Mutating a helical minibinder against the tbc-8 RUN domain

A tyrosine near the start of the RUN domain of tbc-8, a Rab GTPase-activating protein from Caenorhabditis elegans, offers a binder both a ring to lean on and a hydroxyl for hydrogen bonding. Beside it stretches a largely hydrophobic helical surface, the site for a 91-residue minibinder. All structures and binding changes described here come from computation, not experiment.

Target: NLNSPYVTSLCIAVDACIMDGLRRRLLTLFNSPSSMSLLQIIAKSNGPAQQVLDQTREIEELRTSAIPVHLIWIREALYLKSLSTIINHFIDSKSVRRYYDNSALLLDPVKGRLVATLMMAPCMVTYRRMSNRIE

Starting binder: SQKTMRKILFKIMLALLLATMDGKNAPQELIDEVEAEFTAAQDEINDILSKGADDDQDAFEKVRNIISEGYTKRKILVAEAIEAYEEALAQ

Structure prediction before any mutation:
Amino acid sequence: NLNSPYVTSLCIAVDACIMDGLRRRLLTLFNSPSSMSLLQIIAKSNGPAQQVLDQTREIEELRTSAIPVHLIWIREALYLKSLSTIINHFIDSKSVRRYYDNSALLLDPVKGRLVATLMMAPCMVTYRRMSNRIE
Amino acid sequence: SQKTMRKILFKIMLALLLATMDGKNAPQELIDEVEAEFTAAQDEINDILSKGADDDQDAFEKVRNIISEGYTKRKILVAEAIEAYEEALAQ
């Protein structure tokens, strides 16, 4: 399998985190809003987000993936070691904040930062293993 | 809600731990045992998640300590599980 079911489960959990507390106002900009909708909003001001968006669109265009596009971008952000940066930008961005309810998980000053911090752990460990395996 | 937040954080922590173990080629039996112990310690883990962490190393160590302590309380799996996990991390 090209993707671990454990990585897929992680992407699902991260998506749920990003989507928690989103207001219906996002619906006025997108027909079927998803975590990728938020990625598109911040991509203009965040280079790593734009890179992930571009890669996700390329994967979608080349073939139908076995997983939904809103999970593909999260997986690609993990592989590019950008997910922590992107989540921190969601937390800090005024352009995204208006679409979250005040009680949203990412807007919680402790829990939001914890999520962003946790996404750094796979990058540190995976980088060492991938270097050895690539030769 | 706070209940919803705790469920999401629990899922993130569990999925992250298992994905990391799988990525480090931990034995499947150890992954299954850690999943069971993590689930059994759900209330304690949710309490820690409510309080946050200072950095990614601290978050990993807190979750690992909870799982190791739970293995001790269940007594039989601890040494084998911890040794296999540490061998996987060392590679």

That tyrosine, target Y6, is surrounded by binder L18, A19 and D22 from helix 1 and Q28 and I31 from helix 2. Helix 1 supplies the rest of the starting interface. Each step is compared with the parent, the best design so far.

Step 1 pairs I31F, at an isoleucine resting on target Y6, with D56Y, at a loop aspartate with no stable contact. Computed binding goes down sharply. No reliable pose emerges, so contacts cannot explain the loss.

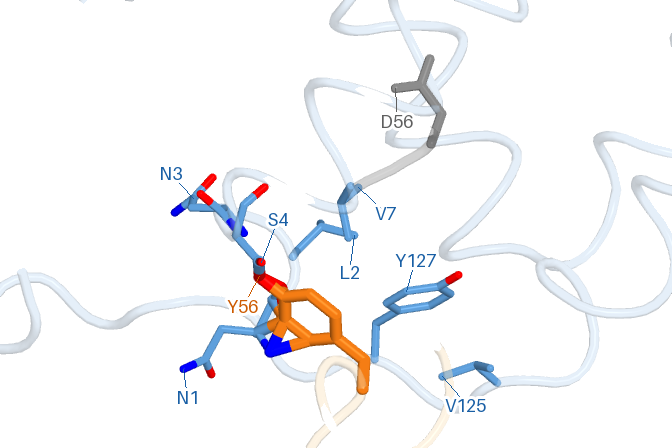
D56Y near target N1, S4 and Y127, with the parent overlaid on the new pose, the old side chain gray, the new one orange and target residues blue. The close-ups each come from a single predicted structure, whose polar contacts are dashed; the text follows the consensus of the predictions, so the two can differ.

Step 2 makes F60L in helix 3, where the phenylalanine has no lasting hold on the target. The predicted effect is neutral. The leucine reaches target V110 and L114 in a shifted pose, and binder A19 and T20 meet target Y127. Binder M5 leaves target K111, so gains and losses may cancel.

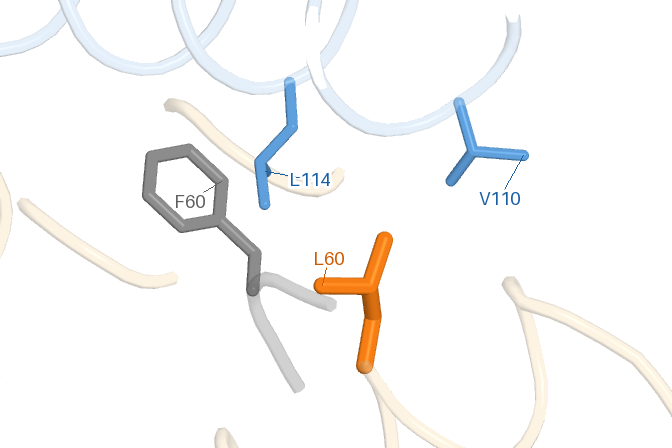
F60L beside target V110 and L114, with the parent overlaid on the new pose.

Step 3 combines K11L in helix 1, L49M in helix 2 and D56M. Of the old residues, only K11 even grazes the target, at A13. The modelled interaction gets much weaker, and without a dependable pose the cause stays unclear.

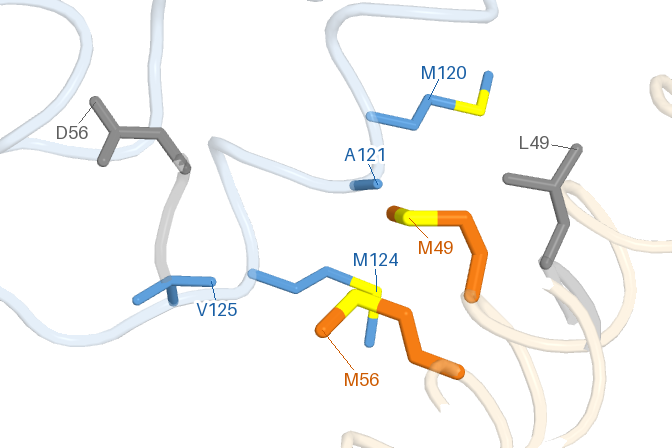
D56M and L49M with target M120, A121, M124 and V125, the parent overlaid on the new pose.

Step 4 tries D56N and, in helix 3, A59V, at positions without regular target partners. Computed binding holds steady. N56 hydrogen-bonds to the backbone of target R113, and both new residues touch target L114, apparently to little benefit.

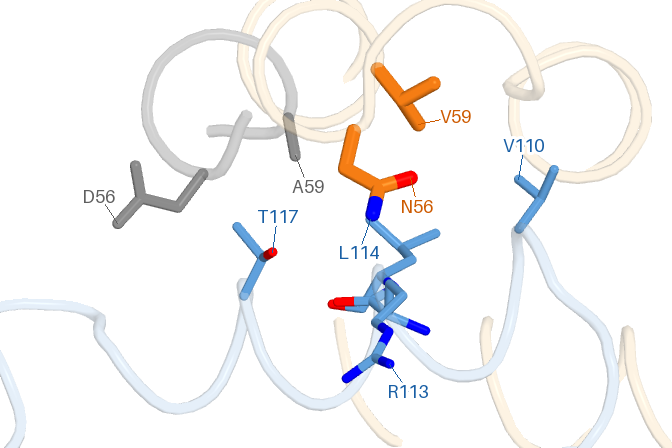
D56N and A59V near target R113 and L114, with the parent overlaid on the new pose.

Step 5 brings I12L and R74F. I12 sits midway along helix 1 against target A13, C17 and V115, while R74 in helix 3 has no consistent contact. The predicted effect is positive, and this becomes the parent. The pose shifts, and L12 adds target V14 and M119 to the old contacts. Leucine branches farther from the backbone than isoleucine and may fit this hydrophobic patch better. F74 has no steady partner here, but it could still contribute.

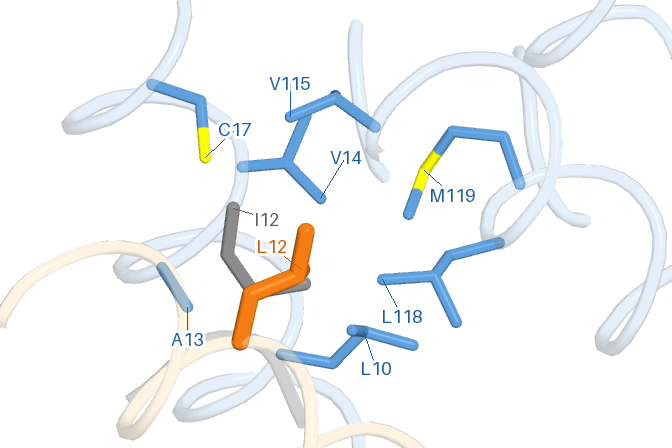
I12L among target A13, V14, C17, V115 and M119.

Step 6 makes K24Y at the end of helix 1, where the lysine brushes target M124 and V125. The modelled interaction is about as strong as before. The ring meets target C123 and M130, while binder L16 trades target P122 for M124, perhaps an even exchange.

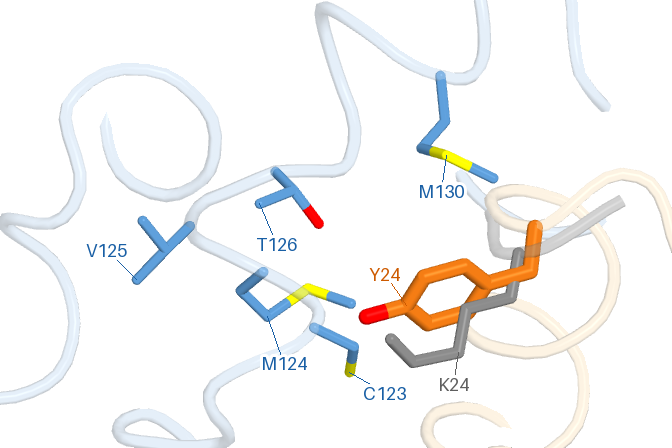
K24Y near target C123, M124, V125 and M130.

Step 7 joins I8L, K11G and P27S. I8 lies against target A16, C17, D20 and L105, K11 skims target A13, and the loop residue P27 has no fixed partner. The predicted effect is strongly negative, with no trustworthy pose. Glycine in a helix and the loss of a loop proline could loosen the binder, though neither is tested alone.

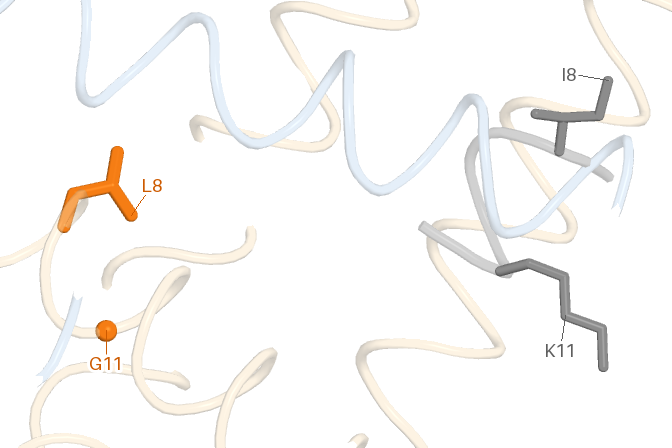
I8L and K11G, with the parent overlaid on the new pose and no target residue close enough to draw.

Step 8 is L9Q, at a helix 1 leucine touching target L105, K111 and L114. Computed binding goes up substantially, making this the parent. The glutamine keeps only K111. Binder R6 also settles against that lysine despite their like charges, and the backbone of binder A19 hydrogen-bonds to target Y127. A polar amide may suit the lysine's surroundings, but the contacts do not readily explain so large a gain.

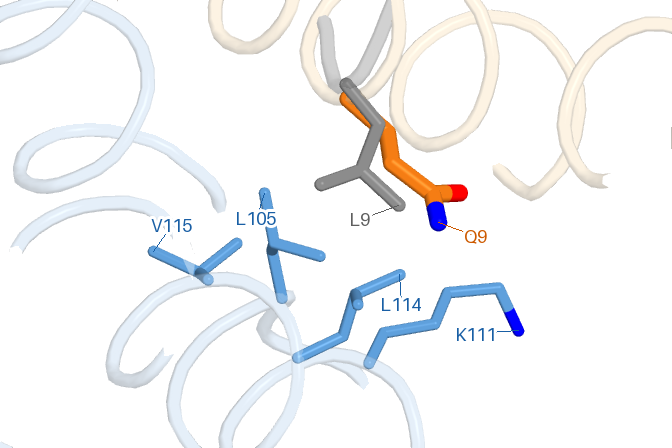
L9Q beside target L105, K111, L114 and V115.

Step 9 applies I8L, Q9L and L16A. In the parent, I8 touches target C17, D20 and L105, Q9 touches target K111, and L16 nestles among target L10, L118, M119 and P122. The modelled interaction gets weaker. L8 swaps target C17 for A16 and L9 recovers its earlier partners, but the new alanine reaches only P122. Shrinking a well-packed hydrophobic side chain is a plausible cause, although reversing L9Q may also matter.

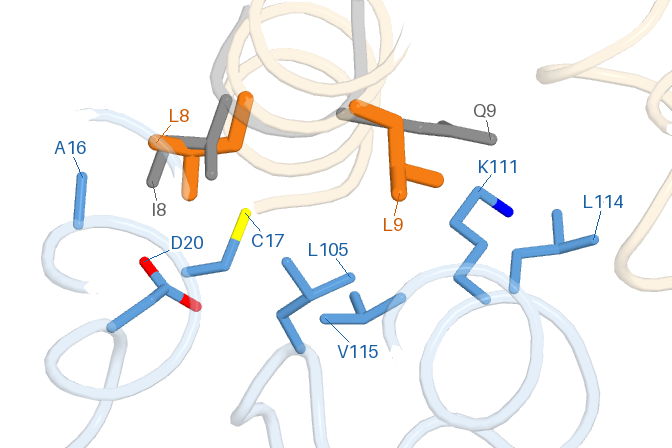
I8L and Q9L with target A16, C17, D20, L105, K111 and L114.

Step 10 repeats I8L and Q9L on the same parent, now with R64D at a helix 3 arginine lacking stable contacts. Computed binding goes up, and all three mutations carry forward. L8 rests on target A16, D20 and L105, and L9 on target K111 and L114. D64 only just reaches K111, but replacing a positive charge with a negative one near that lysine may help. This design differs from step 9 in having both L16 and D64, so their contributions cannot be separated.

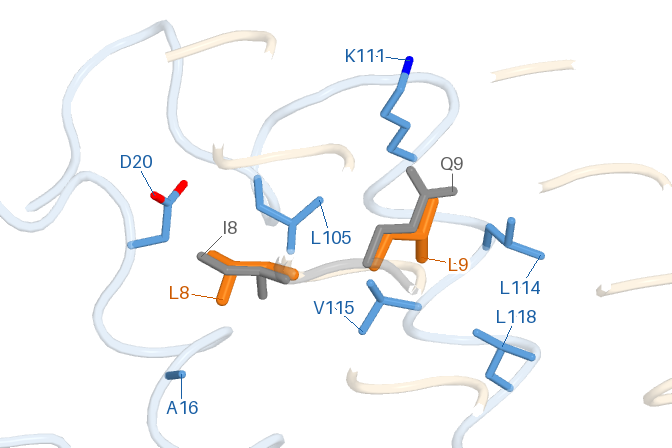
I8L and Q9L with target A16, D20, L105, K111, L114 and L118.

Step 11 makes T4N early in helix 1, where the threonine lightly touches target D20. The predicted effect is negligible. The asparagine hydrogen-bonds to D20, possibly just replacing bonds to water.

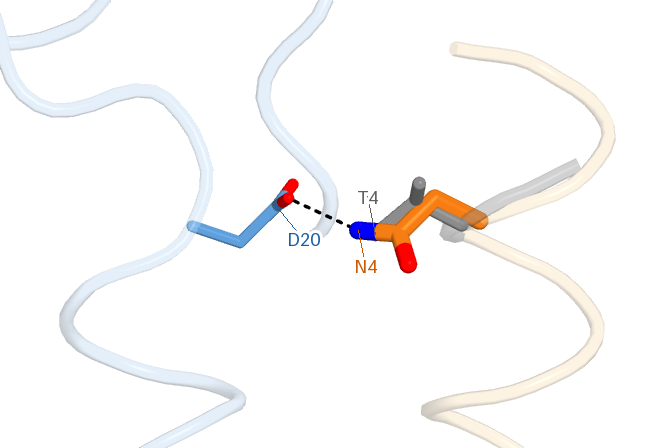
T4N beside target D20.

Step 12 couples G23Y, at a helix 1 glycine grazing target V125, with V78I, at a helix 3 valine resting on target A121. Computed binding stays about level. The tyrosine spreads over target N1 and V125 through R128, hydrogen-bonding to the backbone of T126 and R128, while I78 loses its contact. That loss may offset the gain, or this stretch of the target may offer little.

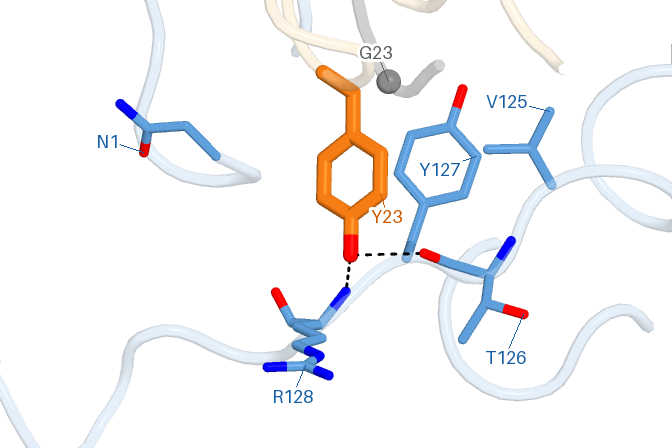
G23Y with target N1, V125, T126, Y127 and R128.

Step 13 tests M5K and F74I. M5 lies against target L105, D108 and K111, and F74 by now covers target L118 and A121. The predicted effect is negative. K5 forms a salt bridge with D108 but leaves K111, I74 keeps only L118, and binder M13 and L16 lose target L118 and P122, respectively. The lost packing may outweigh the new charge pair.

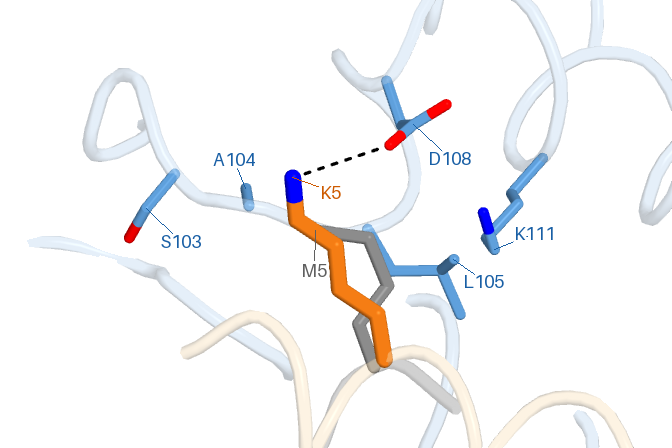
M5K near target S103, L105, D108 and K111.

Step 14 introduces M13I and L18Y in helix 1 and I82L in helix 3, where the old residues touch target L118, Y6 and M124, respectively. Computed binding goes down. I13 and Y18 keep those partners, but L82 loses its own, and binder Q28 no longer hydrogen-bonds to Y6. Disturbance around either Y6 or M124 could be responsible.

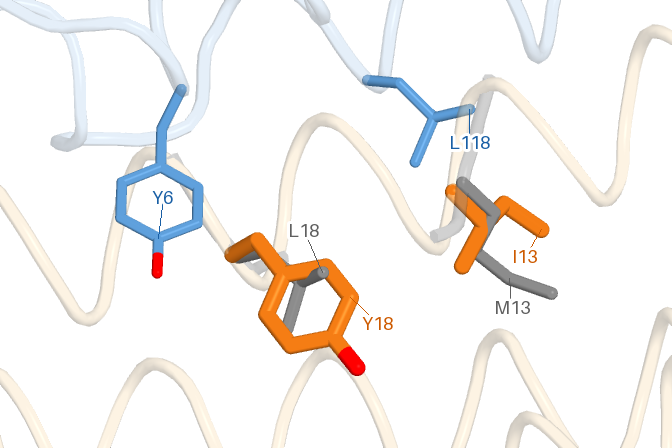
M13I and L18Y with target L118 and Y6.

Step 15 combines M5N, at the methionine against target L105, D108 and K111, with A15I, at a helix 1 alanine touching target L10. The modelled interaction hardly changes. N5 keeps L105 and K111 and hydrogen-bonds to the backbone of target S103, while I15 adds target S9 and A13. These additions may make up for the lost methionine.

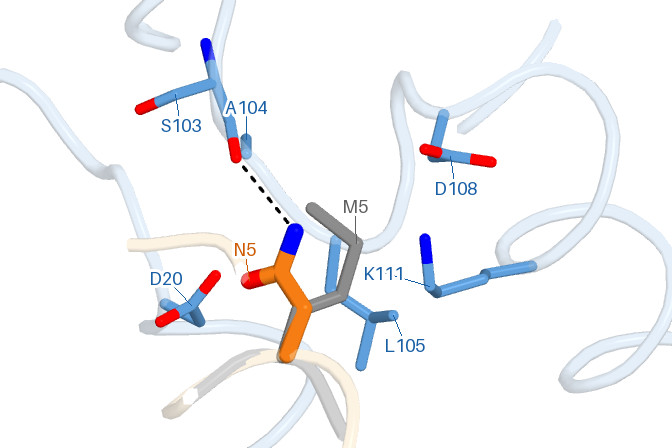
M5N near target S103, L105, D108 and K111.

The best design overall is the one from step 10. It carries I8L, I12L, R64D and R74F, with a confidently modelled interface and predicted binding far stronger than that of the starting binder.

Final binder: SQKTMRKLLFKLMLALLLATMDGKNAPQELIDEVEAEFTAAQDEINDILSKGADDDQDAFEKVDNIISEGYTKFKILVAEAIEAYEEALAQ

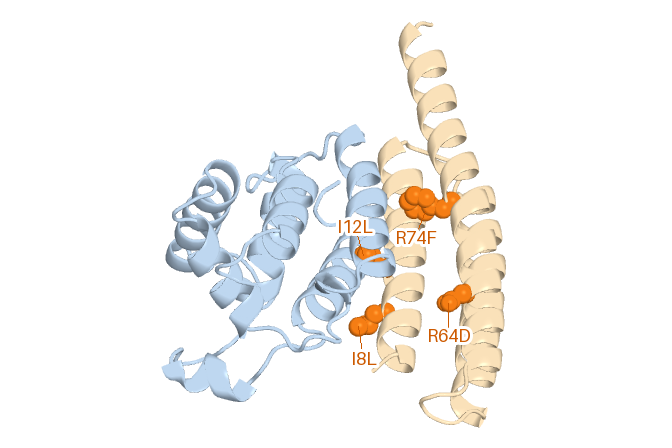
The final complex, with the target pale blue, the binder pale orange and the side chains changed by I8L, I12L, R64D and R74F as orange spheres.

The predictions favor a binder whose first helix lays hydrophobic side chains along the target's helices. At the center, binder L12 sits against target A13, V14, C17, V115 and M119, and binder L16 against target L10, L118, M119 and P122. Toward one end, binder M5 and L8 cover target L105, and position 9 faces target K111 with glutamine or leucine, depending on the accompanying mutations. An acidic residue at binder position 64 may help there. At the other end, binder L18, A19, D22 and I31 enclose target Y6, with Q28 supplying a hydrogen bond. Helix 3 adds aromatic and aliphatic packing through Y71, F74, V78 and I82.

The predictions disfavor combinations that shrink binder L16, replace M5 and F74 with lysine and isoleucine, put aromatic rings at positions 18 or 31, or remove K11, although none of these changes is tested alone. Extra contacts and hydrogen bonds around the edge of the site generally leave computed binding where it is.